# Mutating an antibody Fv against a DUF7716 protein

The target is a DUF7716 domain-containing protein from Actinomycetes: MEMLLGRVLCTAGELPWTHALFAPPDSRFDDESLPVLVWDVDDVADGATDLPSQASVLGYEYVLGIDDVQSIVANARAQRPGATTADLLLAFQHYLARDAFVVWTR

The starting Fv is: VH: QLQLQESGPGLVKPSETLTLTCTVSGGSINNRSDAWVWIRQPPGKGLEWIGHIYYGGRTHYNPSLKSRVTVSVDTSKNQFSLKLNSVAATDTALYYCARLLLTAEGSNLDIWGQGTLVTVSS VL: QSALTQPASVSGSPGQSITISCTGTSSDVGGRKSRSWYQQHPGKAPELMIYKTSKRPSGVSDRFSGSKSGNTASLTISGLQAEDEADYYCSSLGRGQIRVFGGGTKLTVL

A model of the two together, with the target as the first chain:
Amino acid sequence: MEMLLGRVLCTAGELPWTHALFAPPDSRFDDESLPVLVWDVDDVADGATDLPSQASVLGYEYVLGIDDVQSIVANARAQRPGATTADLLLAFQHYLARDAFVVWTR
Amino acid sequence: QLQLQESGPGLVKPSETLTLTCTVSGGSINNRSDAWVWIRQPPGKGLEWIGHIYYGGRTHYNPSLKSRVTVSVDTSKNQFSLKLNSVAATDTALYYCARLLLTAEGSNLDIWGQGTLVTVSS
Amino acid sequence: QSALTQPASVSGSPGQSITISCTGTSSDVGGRKSRSWYQQHPGKAPELMIYKTSKRPSGVSDRFSGSKSGNTASLTISGLQAEDEADYYCSSLGRGQIRVFGGGTKLTVL
């Protein structure tokens, strides 16, 4: 399933945790409009068709499991219940860079 | 052509640290689509995932071992390593290294080392 | 105990078909996740036989097939041969991106 990064972050809790996030090589994760792929690399039951043609041509690379994305978003929202898409994007970038959840001092 | 080989001590004393190394040959360890995995098998028992390390250094560990385990990569030596602290008799097992290939076309443990037996005994 | 349940043993005669089941028993394994299957002969490392529930790696005989219905995956071996006698493990993605293994099934060829 092709989505925008901001949409993935805002709806993370609704996504299947068995899926993973893929992005084009050398992607910057500071843009909520980044096109990404949310895909279950292990699920064949969904029709056994090949990747979307964009993913094949662009060489999409693994970023994180959706379980990790869900944890990032849940942690950010626990610190800021009204977290915006921009807030979630910062939490996501911090996690990718630091291998740790962002800590906000309020 | 890609091959994995475990190396390390066969005997470790209780409470000491077990360190194992996996040497990757026939290809580079530094690949965005690969995770490098440690798996163990106690004598006569099943397989247990210990943990793995991803391109860029991200790790995931079995929760039952997480407090004692570290997995690391040395790209200059084309190797990855397992450190398991405070070992006990229950850590006696055959230890495998393996490659987890992670592509959008599927994921699998397609390449395994031959395994190395580690006995924890005084 | 494993979160994936397999029978401890199955047996069959040469030429027959046999099926090994693998059932997810906790929310951490999820019923919609794919299964992979590994064959392990005595004294050898496991070898991948099936991934993504039903796909065969290059070099694996088409006598091996995989399927899944709900929480239960099945490995089917048709035209059973003596060299198929081994331990078989299923595996699935678990929480925290850790993969879990079933307890294993010993296949005996009679």

The target site combines hydrophobic residues, including Trp17, Phe22, Trp39 and Tyr62, with an acidic loop bearing Asp40, Asp42 and Asp43. Antibody residues are marked VH or VL and numbered sequentially along each chain.

Each design is compared with the parent, the best design so far. Every structure is predicted, and every effect rests on a computed assessment of the interface rather than a measurement.

## Leucine in place of VH Thr103, glycine in place of VH Ser107

In CDR-H3, the threonine grazes target Phe22 and Val41, while the serine hydrogen-bonds to target Asp42. The pair is predicted to be harmful. No reliable complex emerges, so neither mutation can be singled out.

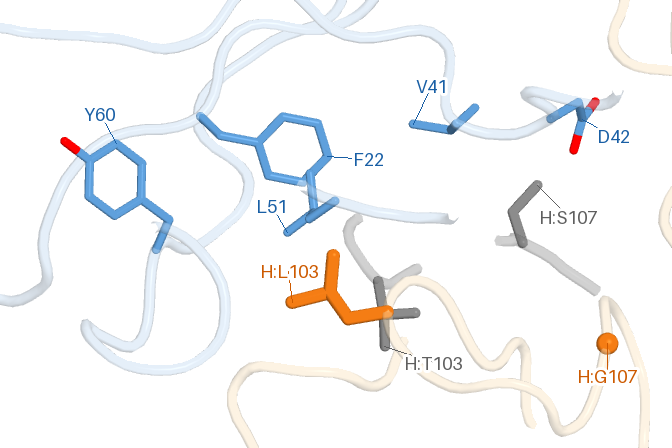
VH Leu103 and Gly107 near target Phe22, Val41 and Asp42, with old side chains gray, new ones orange and target residues blue. Dashes in these pictures mark polar contacts in a single prediction; the description keeps to bonds found in a majority of the models.

## Arginine in place of VL Gly30, methionine in place of VL Arg95

The CDR-L1 glycine has no stable contact, and the CDR-L3 arginine lies against target Trp17. This design comes out behind in the prediction. Its placement is uncertain, leaving the cause open.

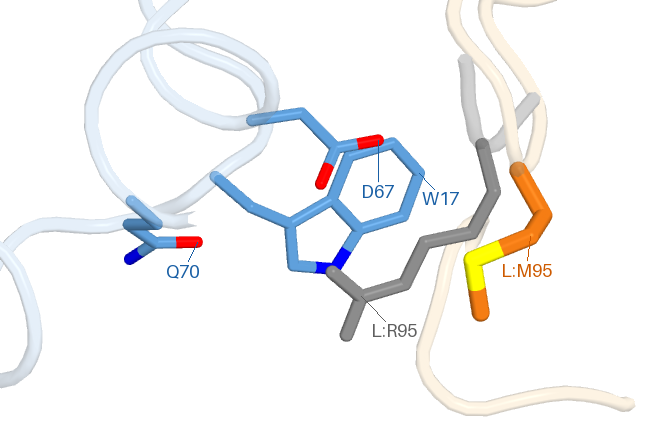
VL Met95, overlaid on the parent's pose, near target Trp17 and Asp67.

## Leucine in place of VH Ala104

This CDR-H3 alanine touches target Phe22 and Leu51, and its backbone hydrogen-bonds to target Trp39. The design is expected to be a much stronger binder and becomes the parent.

Leucine keeps those contacts and adds packing against target Trp39 and Ala55, probably filling a hydrophobic pocket that alanine leaves partly empty. Elsewhere, VL Arg32 gains a salt bridge to target Asp40.

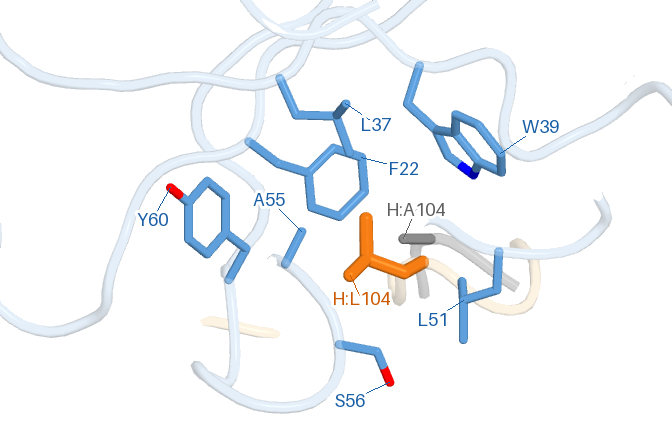
VH Leu104 among target Phe22, Trp39, Leu51 and Ala55.

## Valine in place of VL Gly30

In this parent, the glycine just brushes target Trp17. The mutation is predicted to be deleterious. Valine finds no lasting contact, and salt bridges from VL Arg32 and Lys68 to target Asp40 and Asp43 disappear. The loop may need glycine's backbone freedom.

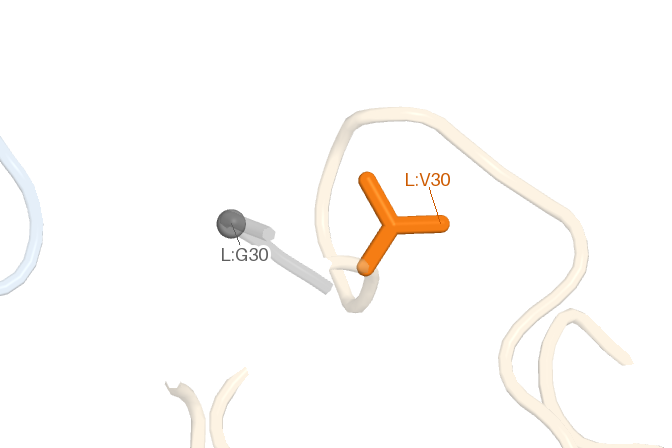
VL Val30, with the parent overlaid on the new pose and no target residue close enough to draw.

## Asparagine in place of VH Ser33, histidine in place of VL Ser27

The CDR-H1 serine grazes target Glu61, and the CDR-L1 serine has no steady partner. Together the mutations are predicted to be helpful, and both carry forward.

Asparagine hydrogen-bonds to the backbone of target Tyr62, and VL Lys52 gains a salt bridge to target Asp50. Histidine makes no stable contact, so asparagine is the likelier contributor, though neither is tested alone.

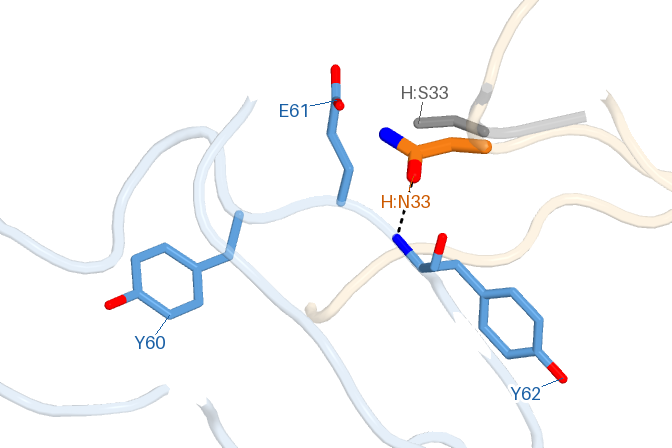
VH Asn33 beside target Tyr60, Glu61 and Tyr62.

## Phenylalanine in place of VH Tyr54

This CDR-H2 tyrosine rests against target Tyr62. Without its hydroxyl, the design comes out far behind in the prediction. The ring contact survives, but VH Ser107 loses its hold on target Val41. The local contacts do not explain so large an effect.

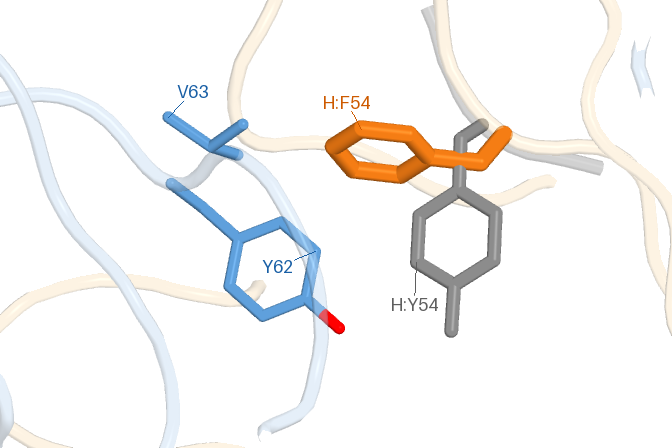
VH Phe54 beside target Tyr62 and Val63.

## Aspartate in place of VL Ser34

This CDR-L1 serine hydrogen-bonds to the backbone of target Asp42 and touches Asp43. A much weaker binder is expected. Aspartate makes additional contacts, but brings negative charge close to target Asp43, while VL Lys52 loses packing along that loop. Repulsion probably outweighs the new hydrogen bonds.

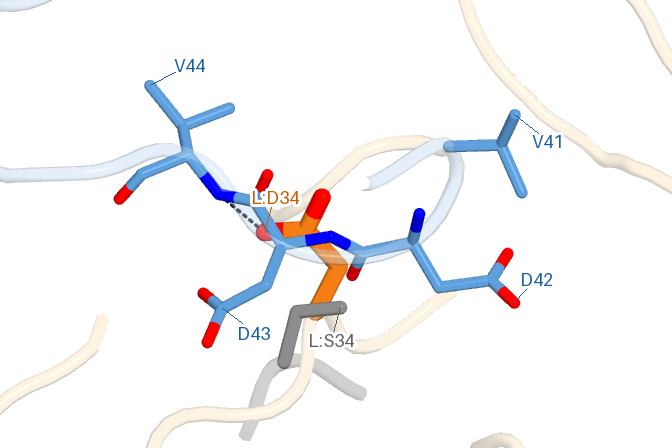
VL Asp34 near target Asp42, Asp43 and Val44.

## Tyrosine in place of VL Arg95

Here the arginine lies against target Trp17 and forms a salt bridge with target Asp67. The mutation is predicted to be very harmful. Tyrosine keeps neither contact, suggesting that arginine's reach and charge suit this pairing of a ring and an acid.

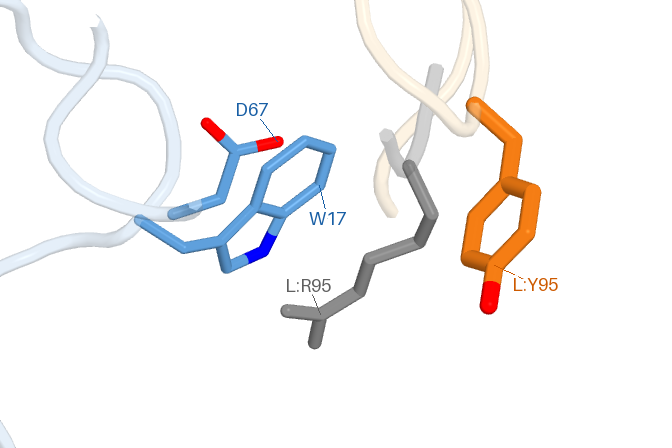
VL Tyr95 with target Trp17 and Asp67.

## Phenylalanine in place of VH Leu104, serine in place of VL Leu93

The VH leucine nestles against target Phe22, Leu37 and Trp39, and the CDR-L3 leucine against target Trp17 and Thr18. The prediction puts this design far behind, with no dependable complex. Phenylalanine may crowd the pocket, serine may give up hydrophobic packing, or both.

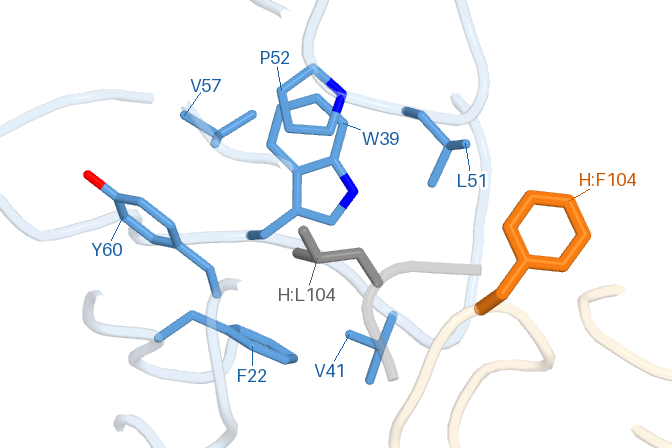
VH Phe104, overlaid on the parent's pose, near target Phe22, Trp39 and Leu51.

## Tyrosine in place of VH Asn33

The parent's asparagine hydrogen-bonds to the backbone of target Tyr62. Tyrosine is predicted to be strongly deleterious. It loses that bond and only skims target Gly59, perhaps because its ring cannot fit where the small amide does.

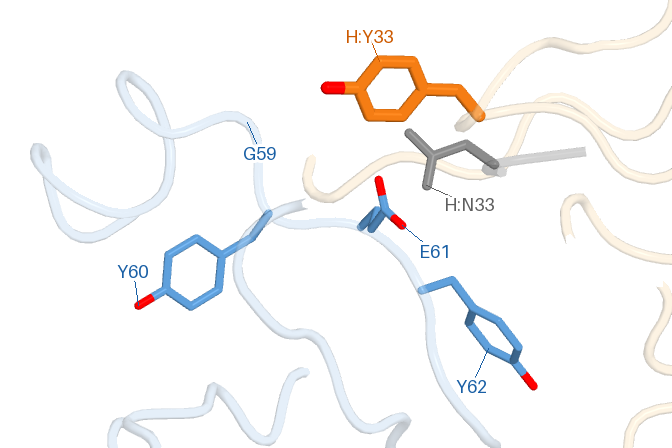
VH Tyr33 near target Gly59 and Tyr62.

## Arginine in place of VH Asn33

The same asparagine, bonded to target Tyr62, now gives way to a long, positive side chain. This design is expected to be a weaker binder. Arginine merely brushes target Gly59 and Glu61 without forming a salt bridge, so hydrogen-bond geometry seems to matter more here than charge.

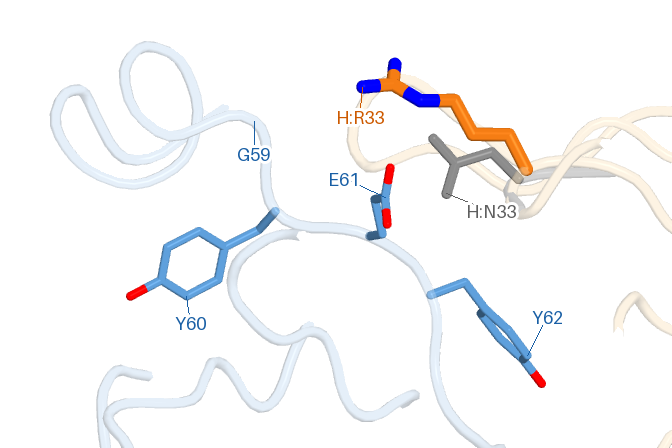
VH Arg33 near target Gly59, Glu61 and Tyr62.

## Asparagine in place of VH Arg32, tyrosine in place of VL Lys52

The CDR-H1 arginine forms a salt bridge with target Glu61. The CDR-L2 lysine forms another with target Asp50 and lies along target Val41 to Val44. The pair is predicted to be highly deleterious, and the Fv cannot be placed reliably. Losing positive charge against an acidic surface is a plausible cause.

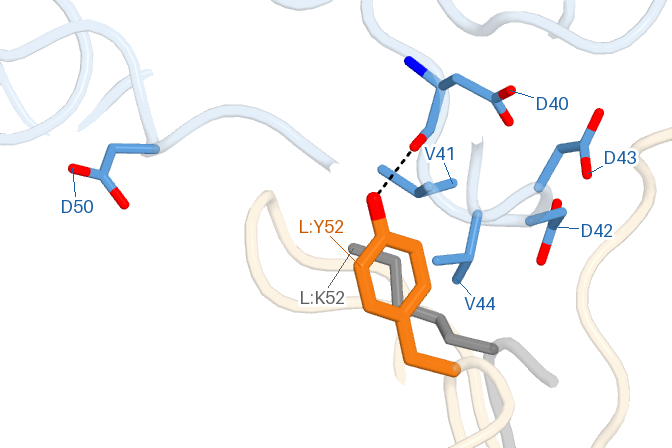
VL Tyr52 near target Val41, Asp42, Asp43 and Asp50.

## Phenylalanine in place of VH Leu102

This CDR-H3 leucine contacts target Tyr62. The design comes out far behind in the prediction. Phenylalanine still meets that ring, but VL Thr53 and Arg95 lose their bonds to target Asp43 and Asp67. The extra bulk may shift how the Fv sits.

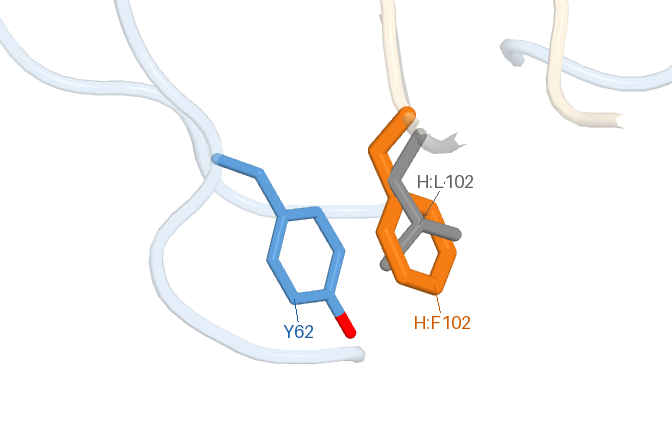
VH Phe102 beside target Tyr62.

## Histidine in place of VH Glu105, glycine in place of VH Ser107

In CDR-H3, the glutamate touches target Leu51, while the serine holds target Val41 through packing and a backbone hydrogen bond. The result is expected to be a much weaker binder. Histidine retains the leucine contact, whereas glycine scarcely reaches the target. A loosened loop could be responsible, though histidine may contribute too.

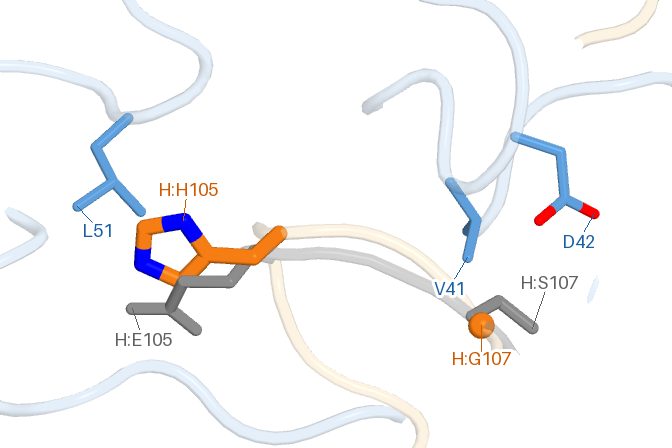
VH His105 and Gly107 with target Val41, Asp42 and Leu51.

## Alanine in place of VH Leu104

This reversion trims the side chain that meets target Phe22, Leu37 and Trp39. It is predicted to be very harmful. No convincing complex remains, supporting the idea that leucine anchors the interface.

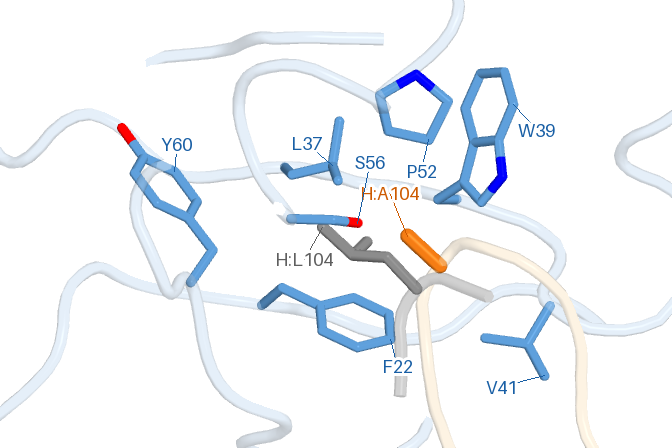
VH Ala104 with target Phe22, Leu37 and Trp39.

## Glycine in place of VL Lys33

This CDR-L1 lysine leans on target Thr18. The mutation is predicted to be beneficial and is kept. Glycine has no stable contact itself, but VH Leu104 now reaches target Leu58, and VL Lys52 hydrogen-bonds to the backbone of target Asp50. The benefit appears indirect, perhaps from letting the Fv settle more snugly.

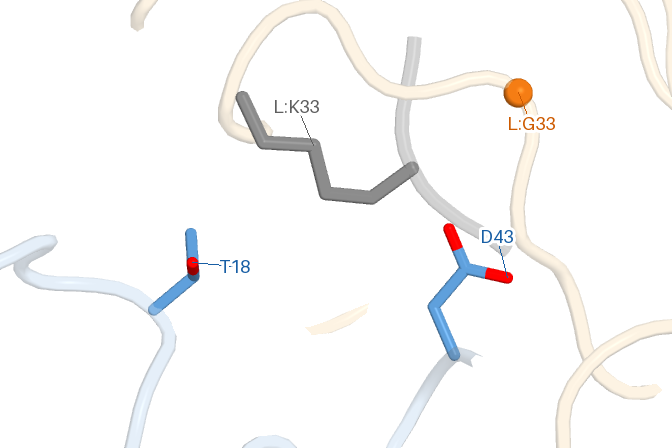
VL Gly33 with target Thr18 and Asp43.

## The final design

The best design carries VH Asn33 and Leu104 with VL His27 and Gly33: VH: QLQLQESGPGLVKPSETLTLTCTVSGGSINNRNDAWVWIRQPPGKGLEWIGHIYYGGRTHYNPSLKSRVTVSVDTSKNQFSLKLNSVAATDTALYYCARLLLTLEGSNLDIWGQGTLVTVSS VL: QSALTQPASVSGSPGQSITISCTGTSHDVGGRGSRSWYQQHPGKAPELMIYKTSKRPSGVSDRFSGSKSGNTASLTISGLQAEDEADYYCSSLGRGQIRVFGGGTKLTVL

It comes out far ahead of the starting Fv in the prediction, with a confidently modelled interface.

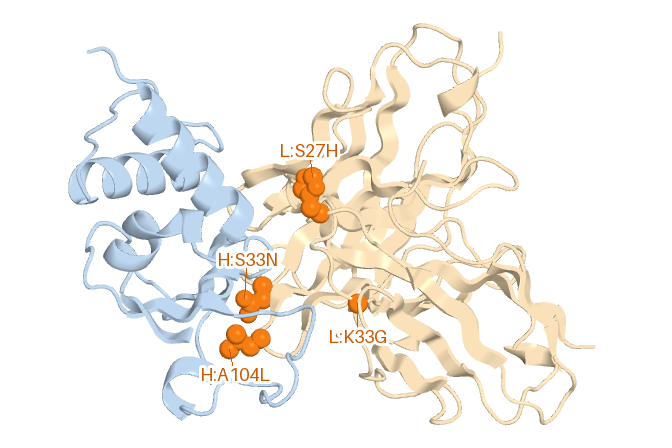
The final complex, with the target pale blue, the Fv pale orange and mutated side chains as orange spheres.

## What this target wants

The predictions favor a medium-sized hydrophobic anchor, VH Leu104, in the pocket around target Phe22, Leu37 and Trp39. Around target Tyr62, they favor a compact hydrogen-bonding amide at VH Asn33, with packing from VH Tyr54 and Leu102. VL Leu93 and Arg95 cover target Trp17.

Positive side chains meet the acids in the modelled complex: VH Arg32 pairs with target Glu61, and VL Arg32, Lys52, Lys68 and Arg99 with target Asp40, Asp50, Asp43 and Asp42, respectively. Small residues are favored beside the acidic loop, at VH Ser107 and VL Ser34, as is glycine at VL positions 30 and 33.

The predictions argue against shrinking the anchor, adding negative charge beside target Asp43, or placing long or bulky side chains at VH position 33. Even conservative-looking swaps to phenylalanine beside target Tyr62 are predicted to be costly.